Biochemist: The target is the tetratricopeptide TPR_2 repeat protein from Nostocales, possibly one domain of it: MIKYEQGDKETAIKQWQKAMKIDNKSAEPILALAVALYTKGEQQQAYQLAETALKLDKNFADTNFLKKNLWGDKIIADTQKLLSTPKMKTLLSQLR

The starting nanobody, numbered sequentially along its chain, is: EVQLVESGGGLVQAGGSLRLSCVASGIDLSDNLLAWYRQPPGNERDWVATIVNRLKFYADSVKGRFTVSRDNAKNTLYLQMNSLEPEDTATYYCWDNDPDIWGQGTLVTVSS

Predicted structure:
Amino acid sequence: MIKYEQGDKETAIKQWQKAMKIDNKSAEPILALAVALYTKGEQQQAYQLAETALKLDKNFADTNFLKKNLWGDKIIADTQKLLSTPKMKTLLSQLR
Amino acid sequence: EVQLVESGGGLVQAGGSLRLSCVASGIDLSDNLLAWYRQPPGNERDWVATIVNRLKFYADSVKGRFTVSRDNAKNTLYLQMNSLEPEDTATYYCWDNDPDIWGQGTLVTVSS
């Protein structure tokens, strides 16, 4: 998270890719990667990764949960942008 | 120094199959987020499929017909394309998210 808050998205992405090798069932690095891809303009990829992450753990759609998991203000704001898209709103309504 | 090279494109009849390859040099593809994109003639580049570790993601238009895979020993990304349709006609590119690099593309033409 620190590298992302400093604007170094590429280093943050590499760290999240490595975390996924250790545990490919963890929602946290998958959602973080989806958010980073979204901010780079890779919207369709971002939606699919975010869908996978939220199916593993829907709590990551909650801002307070993200704060409890020590997500920084910048990535939380970018997560809110992703989840507020029409595509993600539809998906979240279906995960009830 | 760092290069991605696609191959395996060509002319194929509707309903047919092709397997695309993307060989990397100067970089190890292990652990990387890798993707396939395609650019239909006269249109914007569209995302097709992504692989990161063991997770695979597909655009809705190709789910069930295309399969992305990786052979780490050969440092190669693959796209198996089945049940091809004329709408799949495009130049196909492989992409490595980090470093952010693209191959030069391989043309797939699907005739009716």

Structural biologist: All structures here are computed, and every change in binding is a prediction rather than a measurement.

Biochemist: In CDR1, binder D31 forms a salt bridge with target K21, and binder L33 makes a backbone hydrogen bond to target Q17. Would D31T/L33S tighten or loosen the grip?

Structural biologist: Loosen it, the prediction says. No reliable pose emerges, and with a charge and a hydrophobic side chain removed together, neither mutation can be singled out.

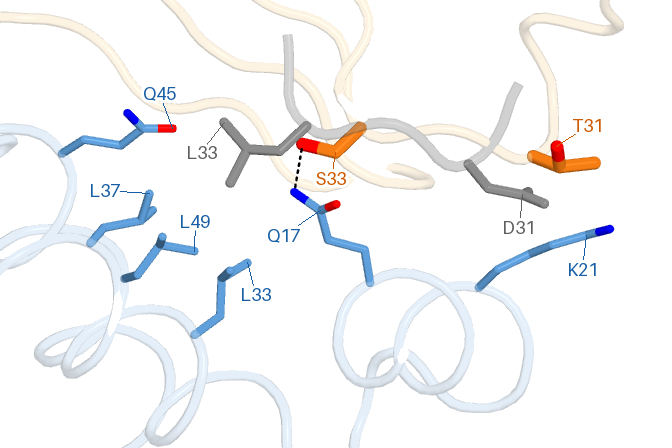
D31T/L33S near target Q17, K21 and L37, with old side chains gray, new ones orange and target residues blue. Dashes in these pictures mark polar contacts in a single prediction; the text counts only contacts that most of the models share.

Biochemist: How does D31Q alone, at that same salt bridge, affect recognition?

Structural biologist: Predicted recognition looks essentially the same, so the baseline stands. Q31 still rests against target K21, while binder N53 and Y58 gain hydrogen bonds to target M20 and Q48. The charge pair seems dispensable.

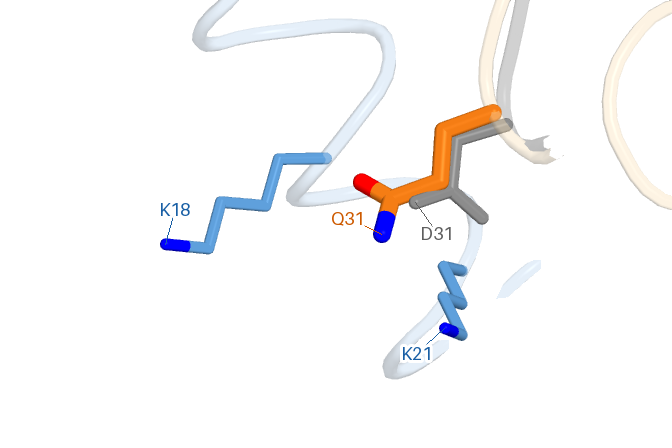
D31Q beside target K18 and K21.

Biochemist: Binder F57, in CDR2, lies against target Q48, L49 and T52. Suppose we introduce F57Y: what happens to binding?

Structural biologist: Predicted binding increases, and F57Y enters the baseline. The ring stays against Q48 and L49 and now hydrogen bonds to T52. Binder Y58 and N97 also gain backbone hydrogen bonds to target Q48 and K40. Tyrosine probably suits this mixed surface by adding a polar tip while keeping the aromatic packing.

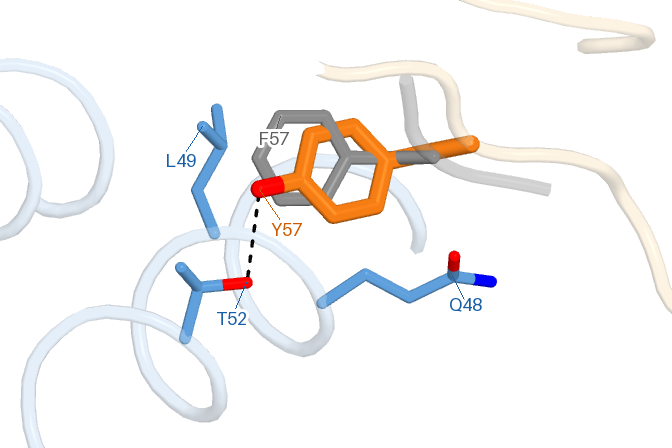
F57Y with target Q48, L49 and T52.

Biochemist: With D31N replacing the aspartate paired with target K21, would the binder hold on more firmly?

Structural biologist: No, about as firmly as before in the model, so D31 stays. N31 touches K21 without the salt bridge, again suggesting that a neutral amide serves equally well.

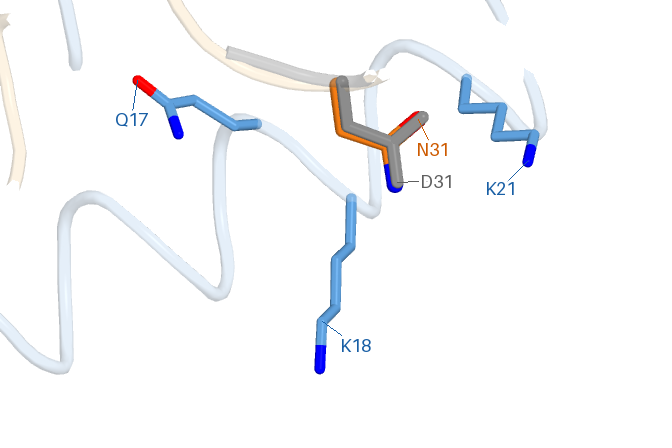
D31N near target Q17, K18 and K21.

Biochemist: Binder W95, in CDR3, leans on target E42. Does W95H raise, lower or preserve binding?

Structural biologist: It is predicted to preserve it, and the baseline is unchanged. The smaller histidine finds no consistent partner, and binder W47 loses contact with target Q48, though binder L33 gains contact with target Q17. The tryptophan apparently contributes little in this setting.

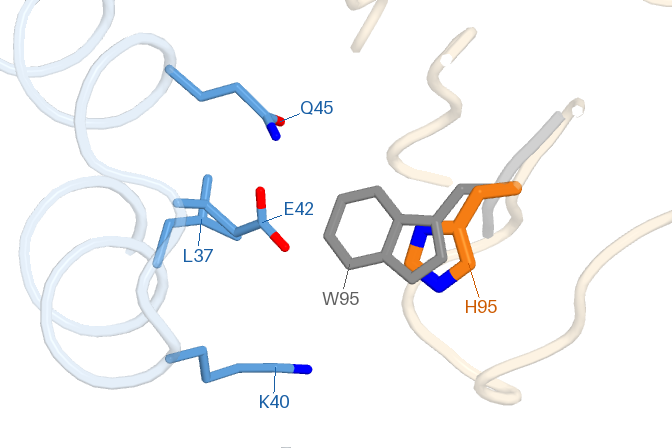
W95H near target L37, K40, E42 and Q45.

Biochemist: Binder T50, in CDR2, hydrogen bonds to target Q45. Would T50I strengthen or weaken the hold?

Structural biologist: Weaken it sharply, by the prediction, with no trustworthy pose. Isoleucine is bulkier and has no hydroxyl, so it may crowd Q45 while denying it a partner.

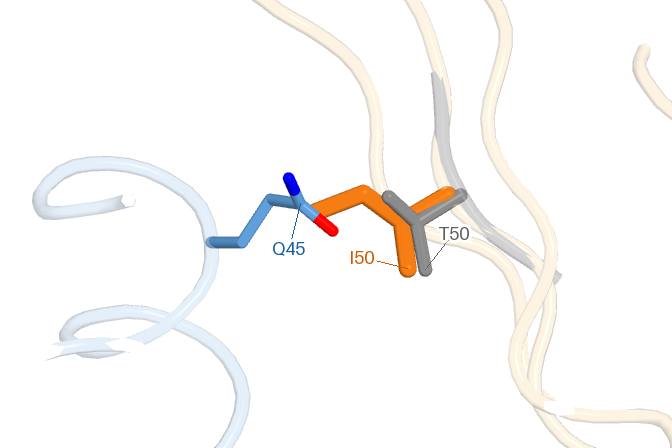
T50I, laid onto the earlier design's pose, beside target Q45.

Biochemist: Binder L33 touches target L37 as well as bonding to Q17, and binder Y57 sits on target Q48, L49 and T52. What does L33Y/Y57S do to recognition?

Structural biologist: Predicted recognition suffers badly, and the complex cannot be placed with confidence. Tyrosine may be too large at 33, and serine gives up the ring at 57. Either or both could be responsible.

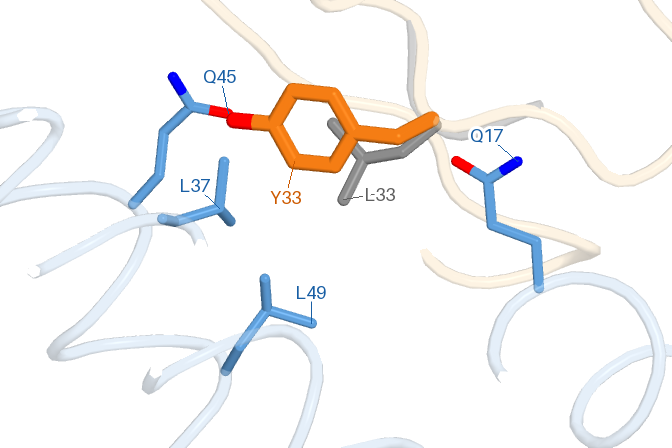
L33Y, laid onto the earlier design's pose, near target Q17, L37, Q45 and L49.

Biochemist: Binder Y58 in CDR2 bonds to target Q48 through its backbone, and binder D100 in CDR3 only grazes target K40. What happens with Y58E/D100F?

Structural biologist: Predicted binding decreases steeply, leaving no dependable pose. The old contacts don't explain so large a loss, and the two mutations cannot be separated.

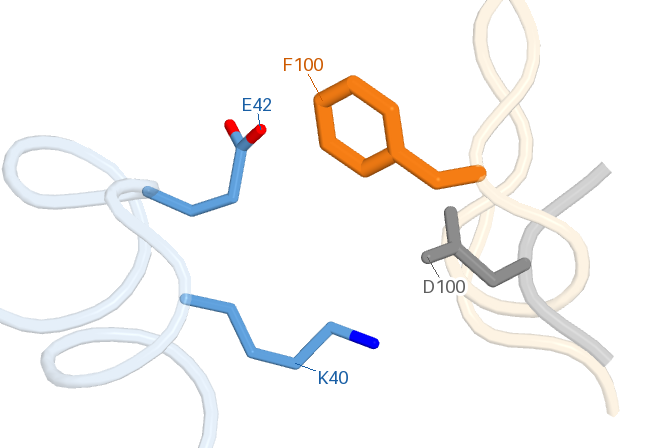
D100F near target K40 and E42.

Biochemist: Would T50N, another polar residue at the hydrogen bond to target Q45, give a firmer hold?

Structural biologist: No, a far weaker one is predicted, without a credible pose. Since isoleucine also fares poorly, I infer that this spot needs threonine's small size and hydroxyl placement, which polarity alone cannot replace.

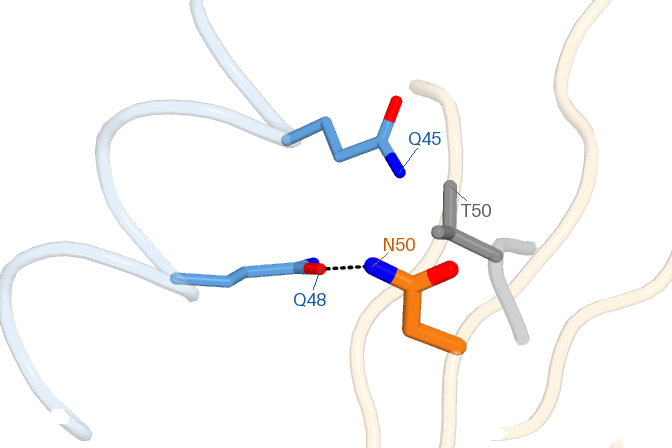
T50N near target Q45 and Q48.

Biochemist: Binder D31 pairs with target K21, while binder D98 in CDR3 touches target K14 and the like-charged E10. Does D31S/D98R raise, lower or preserve binding?

Structural biologist: It lowers predicted binding greatly, and no convincing pose remains. Arginine might complement E10 but be repelled by K14, while serine may be too short to rest on K21. This round cannot tell those apart.

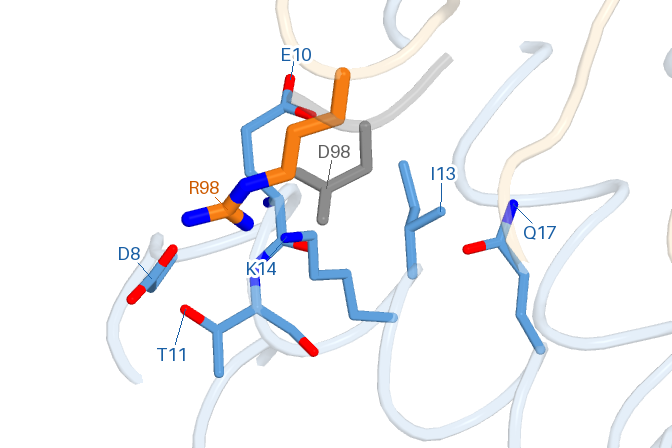
D98R near target E10, I13, K14 and Q17.

Biochemist: Would L33D by itself, where the leucine meets target Q17 and L37, tighten or loosen the grip?

Structural biologist: Loosen it greatly, according to the model, which settles on no pose. Aspartate would put a charge against hydrophobic L37. Together with the serine and tyrosine combinations, this suggests a need for a medium-sized nonpolar side chain.

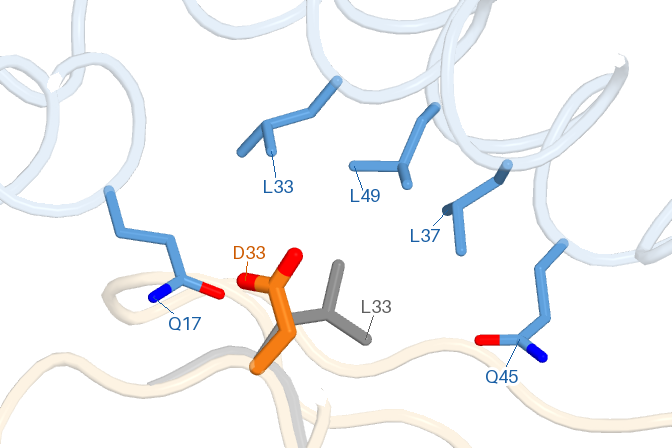
L33D, laid onto the earlier design's pose, near target Q17, L33, L37 and L49.

Biochemist: Binder L55, in CDR2, just brushes target M20, I30 and T52. How does L55I affect recognition?

Structural biologist: Predicted recognition suffers severely, and the pose becomes uncertain. Such light contacts don't account for that. Branching next to the backbone might disturb the loop's shape.

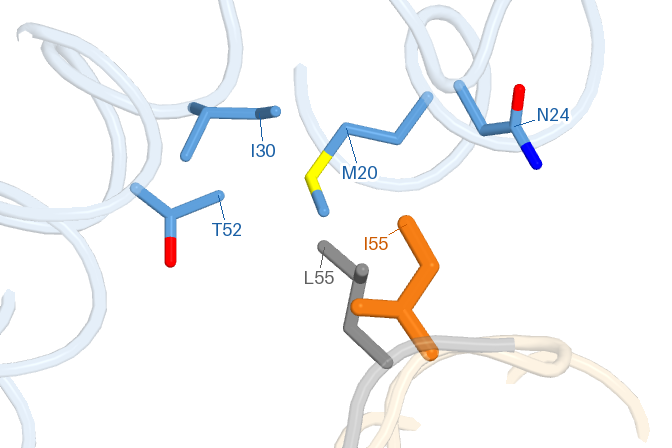
L55I near target M20, N24, I30 and T52.

Biochemist: And if we introduce L55M at that lightly touching position?

Structural biologist: Predicted binding decreases, though less than with isoleucine. M55 settles against target M20 and I30, and binder D98 gains a salt bridge to target K14. But binder L33, Y57 and Y58 lose their hydrogen bonds to target Q17, T52 and Q48. Leucine's shape may let the rest of the interface sit properly, and it stays.

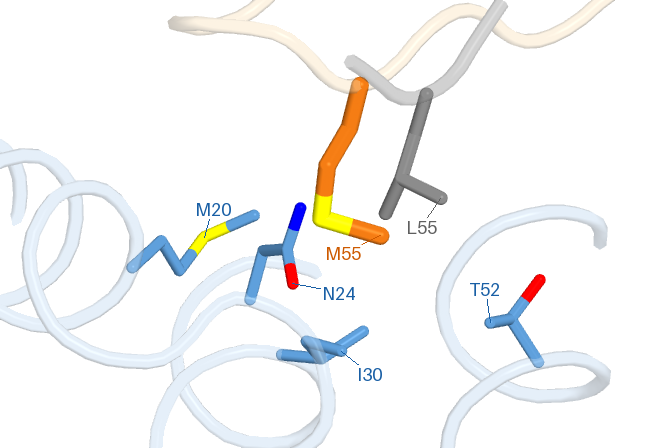
L55M near target M20, N24, I30 and T52.

Biochemist: Binder N97, in CDR3, hydrogen bonds to target K40 through both backbone and side chain. With N97F, would the binder hold more firmly?

Structural biologist: Yes, more firmly in the prediction, so N97F joins F57Y in the baseline. The ring nestles against target I13, A36, L37 and K40, while binder L55 and D100 pack against target I30 and K40. Covering this largely hydrophobic patch between helices probably outweighs the lost hydrogen bonds.

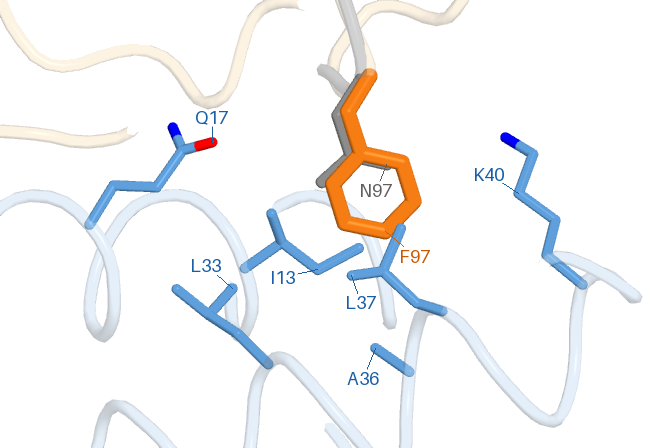
N97F with target I13, A36, L37 and K40.

Biochemist: Binder D98 now touches target I13 and remains close to the acidic E10. Does D98K raise, lower or preserve binding?

Structural biologist: It preserves predicted binding and is not carried forward. K98 touches I13 but forms no salt bridge with E10. Reversing the charge seems to bring no net gain, perhaps because target K14 is also nearby. A positive charge is tolerated here, so charge alone may not explain D31S/D98R.

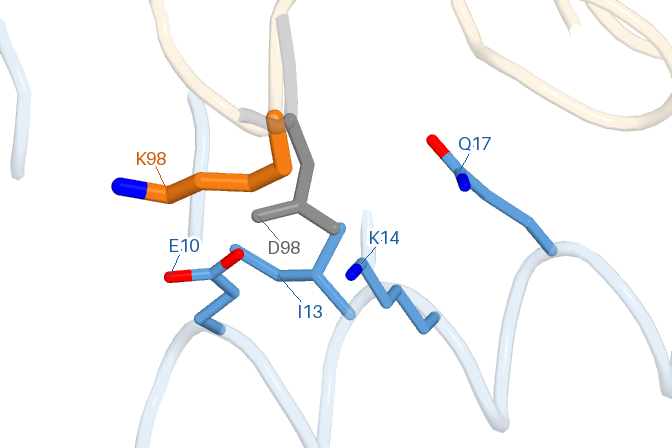
D98K near target E10, I13, K14 and Q17.

Biochemist: On this baseline, binder D31 still pairs with target K21. Would D31N tighten or loosen the grip?

Structural biologist: Neither, the model suggests, and D31 remains. N31 only skims target Q17 and K21, so even close packing here appears to matter little.

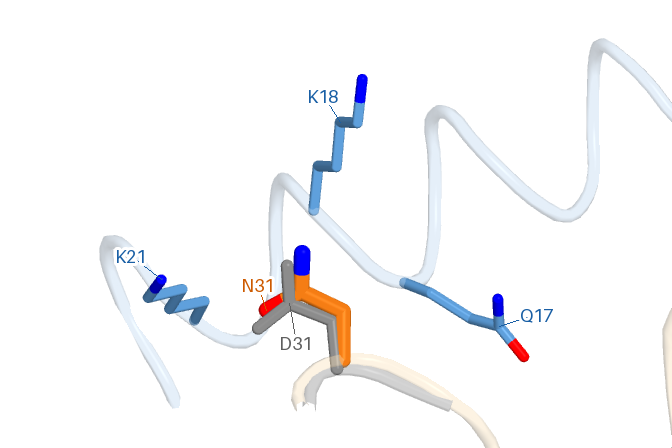
D31N near target Q17, K18 and K21.

Biochemist: Binder D98 lies against target E10 and I13, and its neighbour P99 has no regular contact. What does D98L/P99T do to recognition?

Structural biologist: Predicted recognition improves, and both mutations enter the baseline. L98 lies across target E10, I13 and K14, while binder N32 and W95 gain contact with target Q17 and K40. Leucine plausibly removes the repulsion with E10 and covers nonpolar surface. T99 makes no lasting contact, but losing proline could reshape the loop, so neither mutation gets sole credit.

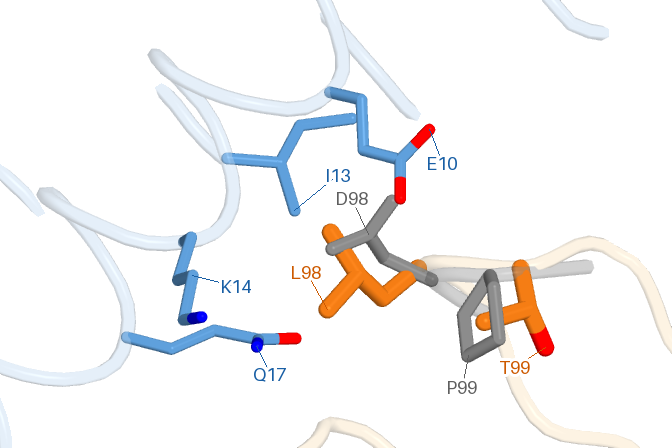
D98L/P99T near target E10, I13, K14 and Q17.

Biochemist: Which design is best overall?

Structural biologist: The one carrying F57Y/N97F/D98L/P99T, predicted to bind far better than the start, with a confidently modelled interface: EVQLVESGGGLVQAGGSLRLSCVASGIDLSDNLLAWYRQPPGNERDWVATIVNRLKYYADSVKGRFTVSRDNAKNTLYLQMNSLEPEDTATYYCWDFLTDIWGQGTLVTVSS

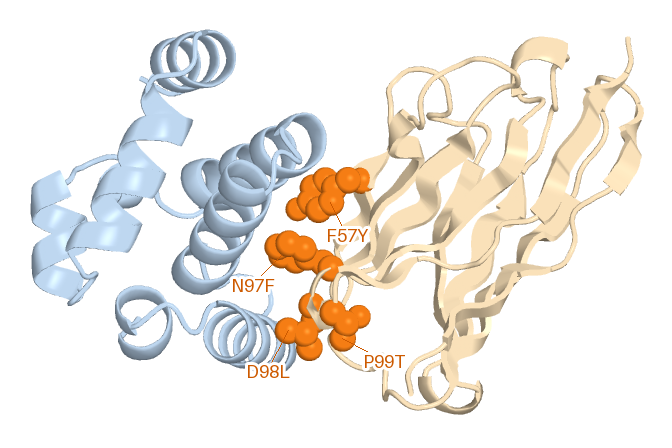
The final complex, with the target pale blue, the binder pale orange and side chains that differ from the start as orange spheres.

Biochemist: So what does this target want from a binder?

Structural biologist: The predictions favor hydrophobic coverage from CDR3: an aromatic ring at 97 on target I13, A36, L37 and K40, and leucine at 98, seen only alongside T99. They favor tyrosine at 57, packing on target Q48 and L49 and bonding to T52. Binder L33 by target L37, T50 at target Q45, and L55 by target M20 and I30 are best kept. Framework Y37 and W47 also meet the target around Q45, though neither is varied.

Binder position 31 accepts neutral amides, and 95 tolerates histidine, without predicted gain. The predictions argue against a negative charge at 33, a larger residue at 50, and even conservative swaps such as isoleucine or methionine at 55.